Client: The target is a bacterial host attachment protein.

Target sequence: MKKNTGLWIDHKDALLVSIEGESVVVQRVPSEAESHFRPSGGWKSSGTSVAQSISKEQTADESRKHQYQAFYKKVMALLGDSSGIALFGPGEAKIELAKAISKVGSLHEKVKAVEVCDRMTEKQFIAKVKSFFVI

Starting minibinder: SRADADAYLRRLRREVADDPELQRFLRRNERSLRRAYRRAKSPDAALVLFLFGEGDGETLARQSAEARRKFFRARDRLRRQ

Every structure and binding outcome discussed here is computed, not measured. What does Ala45Leu/Leu49Val do to the binder?

Consultant: It is predicted to be harmful. Both positions lie in helix 3, but neither version can be placed reliably on the target, so contacts offer no explanation. The starting design remains the current lead.

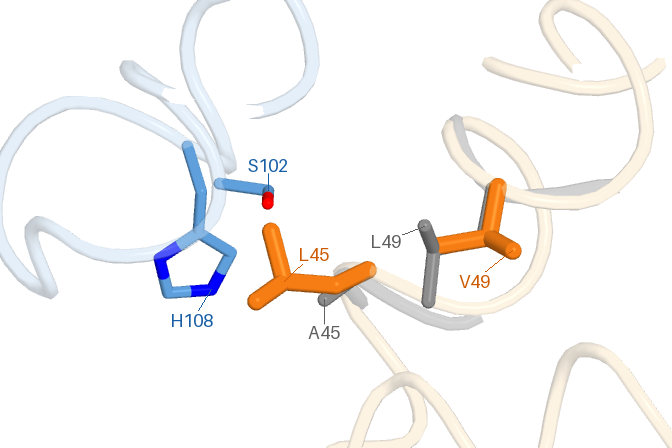
Ala45Leu/Leu49Val near target Ser102 and His108, with old side chains gray, new ones orange and target residues blue. Throughout, dashed lines are the polar contacts of just the one model drawn; the text goes by what most predictions agree on, which may be fewer bonds.

Client: What about Val48Ile/Arg68Asn?

Consultant: That gives a better predicted binder, which becomes the current lead. A defined binding position now emerges: Ile48 in helix 3 rests against target Ser102 and His108, while Asn68 in helix 4 hydrogen-bonds to the backbone of target Val114 and touches neighboring Glu115. The larger isoleucine may fill space better, but either change could be responsible.

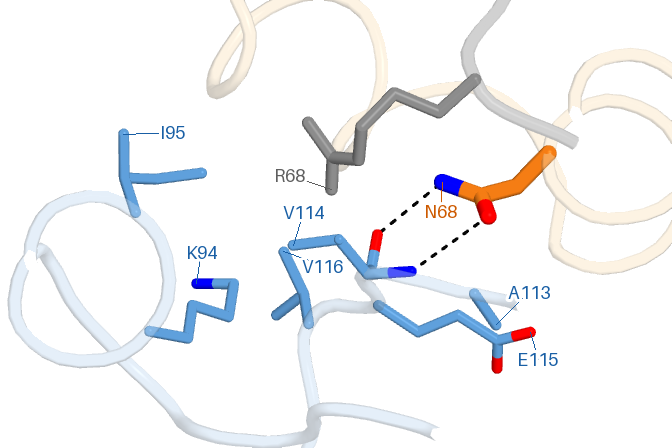
Arg68Asn beside target Ala113, Val114 and Glu115.

Client: How does Tyr37Leu/Phe52Ala/Arg62Glu fare?

Consultant: It is predicted to be helpful, and all three changes carry forward. In helix 3, Phe52 lies against target Ala98, Lys99, Ser102 and Val114, whereas alanine keeps only Val114. Binder Ala45 and Leu49 gain contact with target His108 and Lys99 respectively, though Ile48 leaves target Ser102. Removing the ring may let the helix settle differently, but this step doesn't isolate that. Loop residue Glu62 just grazes target Val116, and position 37 in helix 2 makes no lasting contact either way.

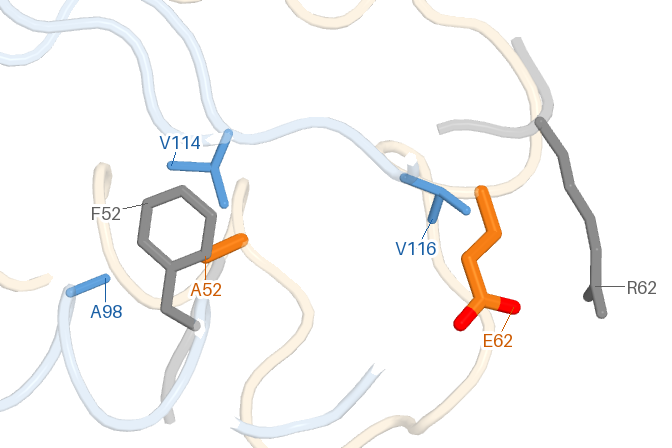
Phe52Ala and Arg62Glu with target Ala98, Val114 and Val116.

Client: And Ala52Leu/Phe72Trp?

Consultant: A much poorer predicted binder results, so the lead stands. Ala52 touches target Val114, and Phe72 in helix 4 lies across target Val111, Lys112 and Ala113. With both enlarged, the binder has no dependable placement. Crowding at either site is a plausible cause.

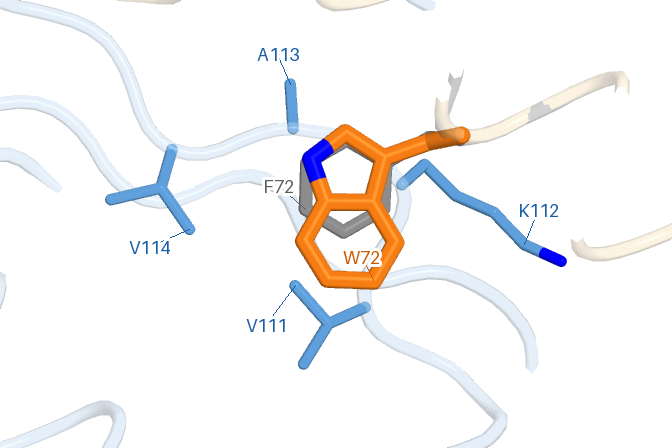
Phe72Trp overlaid on the earlier complex, beside target Val111 through Val114.

Client: What happens with Asp44Ala alone?

Consultant: It is predicted to be very harmful and is dropped. Asp44 in helix 3 sits against target His108 and hydrogen-bonds to it. Alanine cannot make that side-chain bond and only brushes target His108 and Glu109. Binder Ile48 regains target Ser102, but Ala52 loses target Val114. A polar side chain seems to matter here.

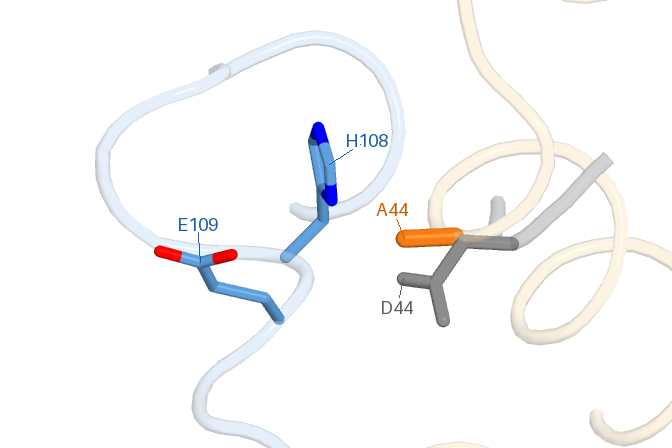
Asp44Ala beside target His108 and Glu109.

Client: What comes of Asn68Arg/Phe72Arg?

Consultant: This variant is a far poorer predicted binder and is set aside. In the lead, Asn68 bonds to the backbone of target Val114 and Phe72 covers target Val111 through Ala113. The variant finds no convincing position. A flexible, charged arginine probably replaces the flat ring badly, especially beside positive target Lys112, although Arg68 may contribute.

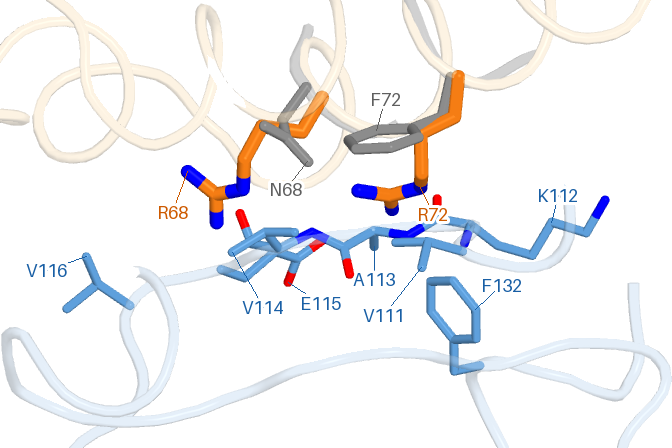
Asn68Arg/Phe72Arg overlaid on the earlier complex, with target Val111 through Val116 and Phe132.

Client: How about Asp76Glu?

Consultant: It is predicted to be harmless but no improvement, so Asp76 stays. Either acid at this helix 4 position forms a salt bridge with target Lys112, and the longer glutamate also leans against it. Elsewhere, binder Leu49 and Ala65 lose target Ser102 and Glu115 respectively, and Asn68 loses its backbone bond. The charge pairing appears to tolerate either length.

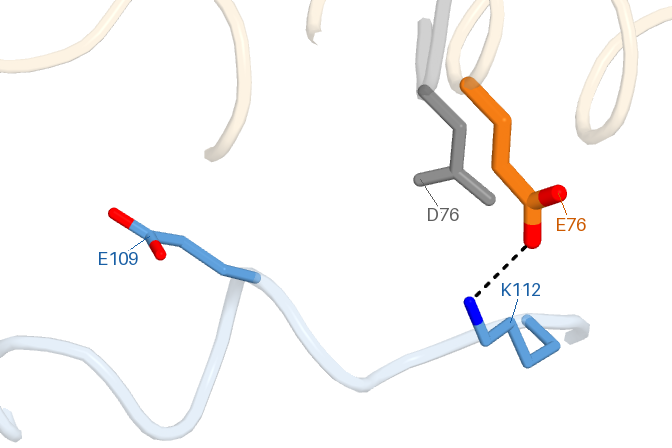
Asp76Glu with target Glu109 and Lys112.

Client: And the combination Asp44Met/Arg75Tyr/Asp76Glu?

Consultant: Together they are predicted to be very harmful, and none is kept. No reliable complex emerges. Methionine cannot reproduce Asp44's hydrogen bond to target His108, and tyrosine replaces the helix 4 arginine that bonds to the backbone of target His108 and Val111. Since Asp76Glu is tolerated alone, suspicion falls on those two changes.

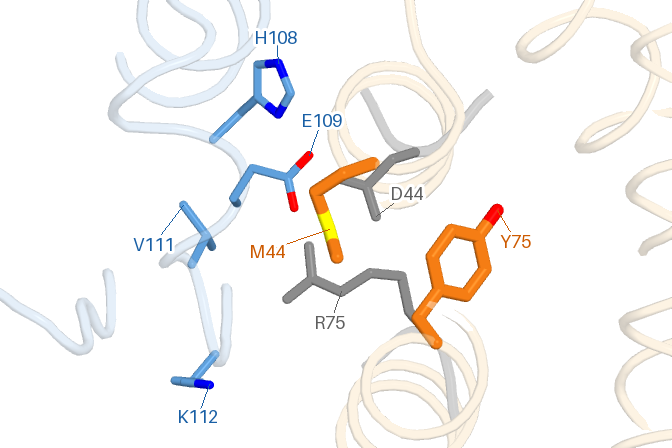
Asp44Met and Arg75Tyr near target His108, Glu109, Val111 and Lys112.

Client: What does Leu47Pro do?

Consultant: It makes a better predicted binder and becomes the current lead. Neither side chain at this helix 3 position holds onto the target, so the effect looks indirect. Proline restricts the backbone and may adjust how the helix sits. Binder Ile48 gains target Ala98 and Ser102, while Asp44 approaches the like-charged target Glu109. Binder Leu49 and Glu54 lose target Lys99, and Ala52 loses target Val114. The closer fit of Ile48 may outweigh those losses.

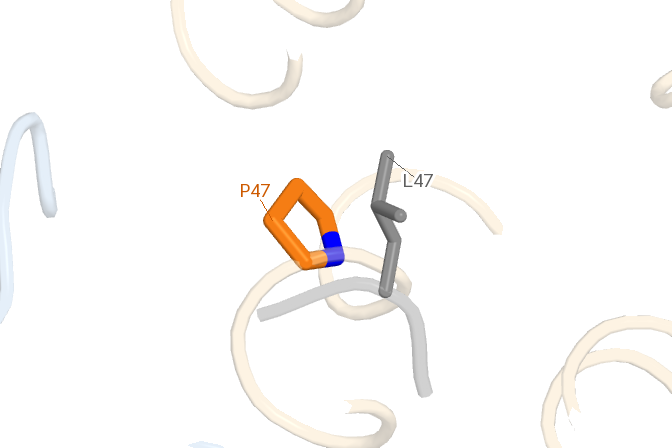
Leu47Pro, with no target residue near enough to draw.

Client: What is the result for Ala52Trp?

Consultant: The change is predicted to be very harmful, so alanine stays. Ala52 now touches target Lys99. Tryptophan instead reaches target Lys94, Ile95 and Val114, bonding to the Val114 backbone. Other contacts appear too, but binder Leu51 loses target Val114, and Glu58 loses target Gly91 and its salt bridge to Lys94. The bulky ring may force a less favorable seating, despite the new contacts.

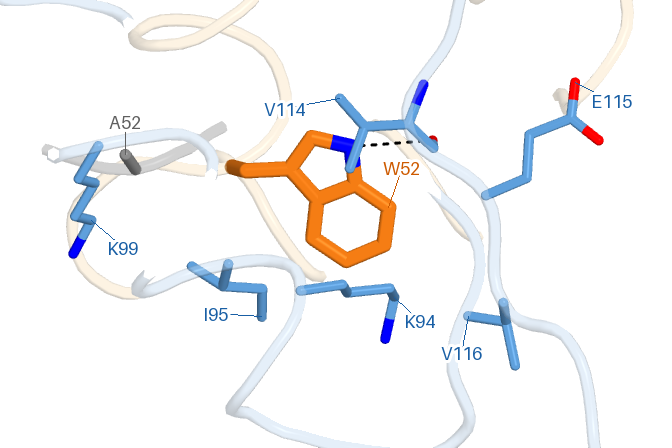
Ala52Trp among target Lys94, Ile95, Lys99 and Val114.

Client: And Leu51Phe/Ala52Val?

Consultant: That pair yields a much poorer predicted binder and is discarded. In the lead, these helix 3 neighbors meet target Val114 and Lys99 respectively, while the variant has no trustworthy placement. Both side chains grow, and valine's branching also suits helices less well than alanine. Either could disturb a close fit.

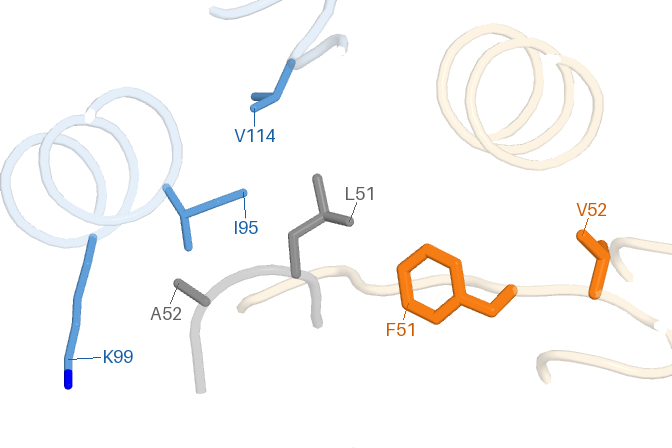
Leu51Phe/Ala52Val overlaid on the earlier complex, with target Ile95, Lys99 and Val114.

Client: How does Leu49Ser/Glu58Asp/Phe72Gln turn out?

Consultant: It is predicted to be very harmful, leaving the lead unchanged. Beforehand, Leu49 touches target Ser102, loop residue Glu58 pairs with target Lys94, and Phe72 spans target Val111 through Val114. Afterward, the binding position is uncertain. Making two hydrophobic side chains polar probably weakens packing, and the shorter acid has less reach, but their effects can't be separated.

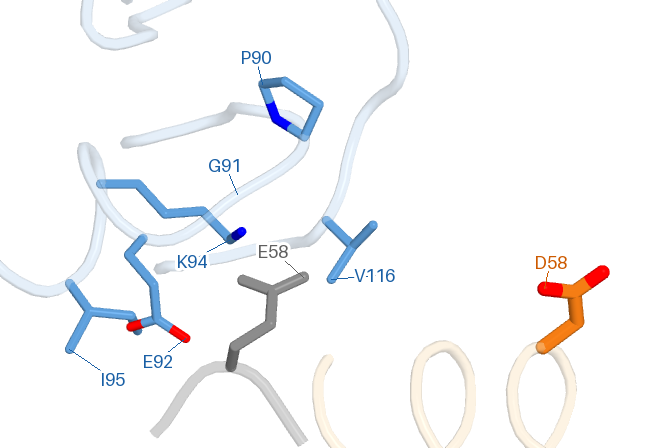
Glu58Asp overlaid on the earlier complex, near target Gly91, Glu92 and Lys94.

Client: What about Ile48Ser/Asp76Tyr?

Consultant: This step produces a far poorer predicted binder, which is not kept. It has no well-defined position on the target. Small, polar serine is unlikely to fill Ile48's place among target Ala98, Ser102, His108 and Val111, and uncharged tyrosine cannot keep Asp76's salt bridge with target Lys112. Either loss could account for the result.

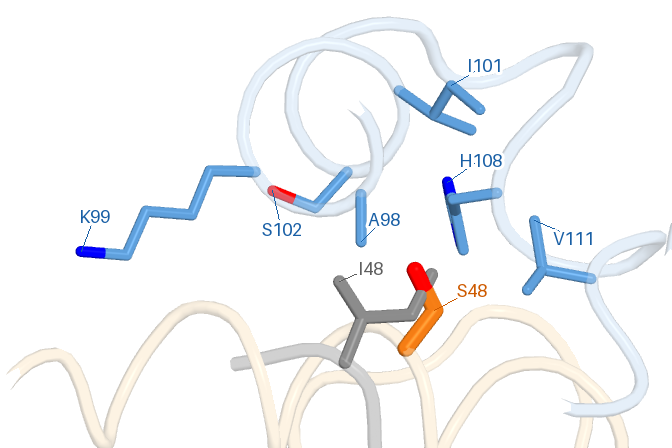
Ile48Ser among target Ala98, Ser102, His108 and Val111.

Client: What follows from Arg69Lys/Arg79Lys?

Consultant: The swap is predicted to be very harmful, so both helix 4 arginines stay. Arg69 lies against target Glu115 in a salt bridge, whereas Lys69 touches target Phe132 instead. Lys79 keeps the salt bridge to target Glu109 but loses the arginine's packing there. Charge alone seems insufficient: arginine's reach and broad, flat tip may matter at one or both sites.

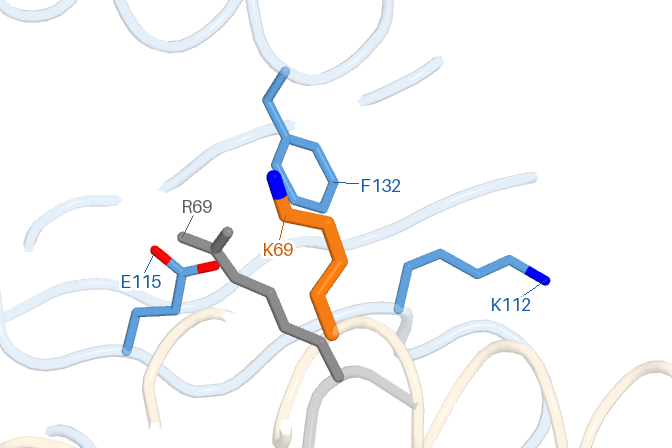
Arg69Lys with target Lys112, Glu115 and Phe132.

Client: And Ala45Leu/Leu49His/Arg75Glu?

Consultant: It is a much poorer predicted binder, and the lead holds. Ala45 and Leu49 normally meet target His108 and Ser102 respectively, while Arg75 bonds to the backbone of target Val111 and rests on Glu109. The variant can't be positioned with confidence. Glutamate cannot donate that bond and may repel target Glu109, though the helix 3 changes could also interfere.

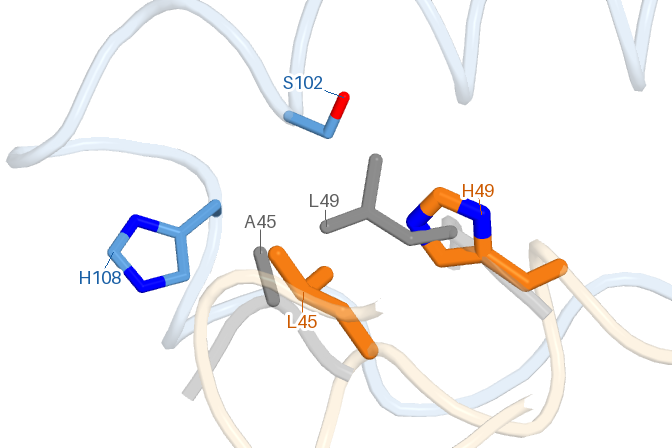
Ala45Leu and Leu49His beside target Ser102 and His108.

Client: How does Val16Ile/Gln63Ser do?

Consultant: It is predicted to be helpful and becomes the current lead. Position 16 in helix 1 and position 63 in a loop have no persistent target contact, before or after. Elsewhere, binder Ala45 gains target Ser102, Ala65 gains target Glu115, and Arg75 adds a bond to the backbone of target Glu109. Glu58 loses target Gly91 and Lys94. A subtle adjustment within the binder is possible, but the contacts don't reveal the cause.

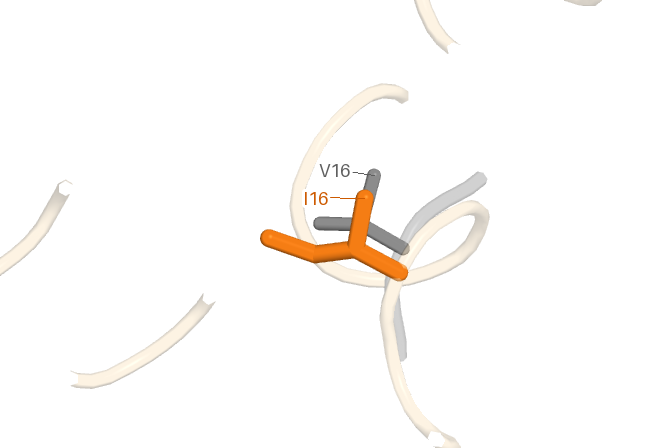
Val16Ile, with no target residue close enough to show.

Client: What about Asn29His?

Consultant: That change is predicted to be harmful, so Asn29 stays. Neither residue at this helix 2 position makes consistent contact with the target, and the interface doesn't explain the result.

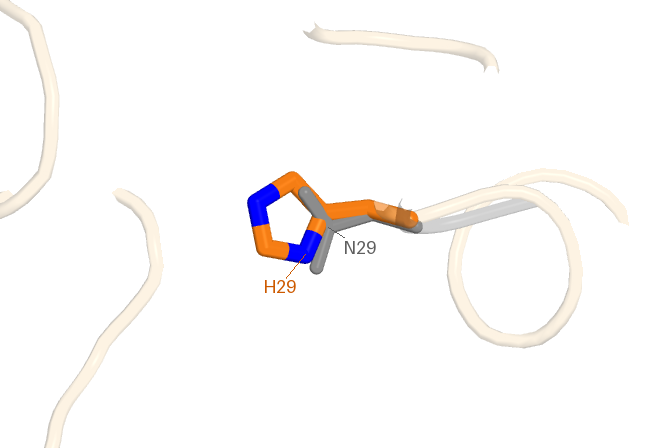
Asn29His, with no target residue within drawing range.

Client: What does Asp44Ala do in the current lead?

Consultant: Again it is predicted to be very harmful and is dropped. Here Asp44 rests against target Glu109 despite their like charges, while alanine only skims target His108 and Glu109. Binder Ala45 loses target Ser102, although Asn68 regains its bond to target Val114. The earlier hydrogen bond to target His108 is therefore unlikely to be the whole explanation. Aspartate often stabilizes the start of a helix and might help position helix 3.

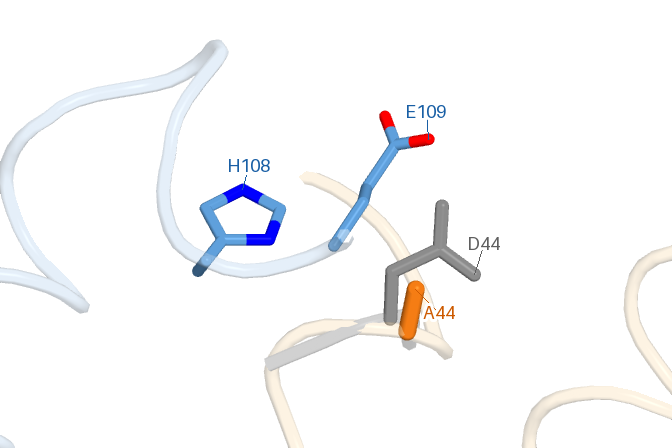
Asp44Ala next to target His108 and Glu109.

Client: Which design is best overall?

Consultant: The one carrying Val16Ile/Tyr37Leu/Leu47Pro/Val48Ile/Phe52Ala/Arg62Glu/Gln63Ser/Arg68Asn. It is a far better predicted binder than the start, with a confidently modelled interface.

Final sequence: SRADADAYLRRLRREIADDPELQRFLRRNERSLRRALRRAKSPDAAPILFLAGEGDGETLAESSAEANRKFFRARDRLRRQ

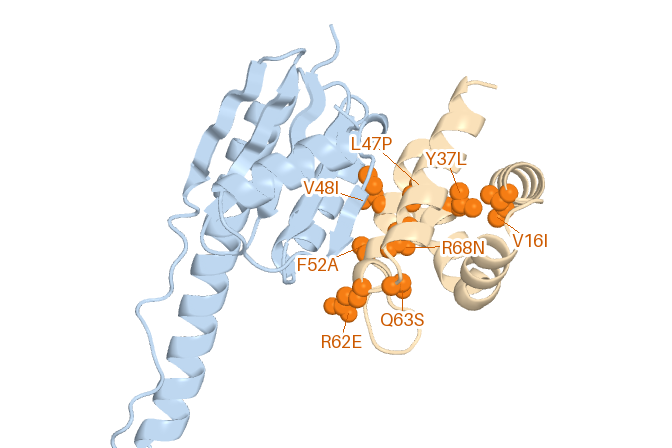
The whole final complex, with the target pale blue, the binder pale orange and side chains that differ from the start as orange spheres.

Client: So what does this target want from a binder?

Consultant: The predictions favor a close hydrophobic fit from helices 3 and 4, bordered by charged residues. Binder Ile48 sits among target Ala98, Ser102, His108 and Val111, supported by Ala45, Leu49 and Leu51, while Phe72 covers target Val111 through Ala113. Around them, Arg69, Asp76 and Arg79 pair with target Glu115, Lys112 and Glu109 respectively, and Arg75 bonds to the target backbone.

Single changes give the clearest guidance: they favor aspartate over alanine at binder position 44, proline over leucine at 47 and alanine over tryptophan at 52, and accept either acid at 76. Combined changes, with less certain blame, argue against enlarging 45, 51 or 52, making 48 or 49 polar, replacing Phe72 or Arg75, and trading the salt-bridging arginines for lysines.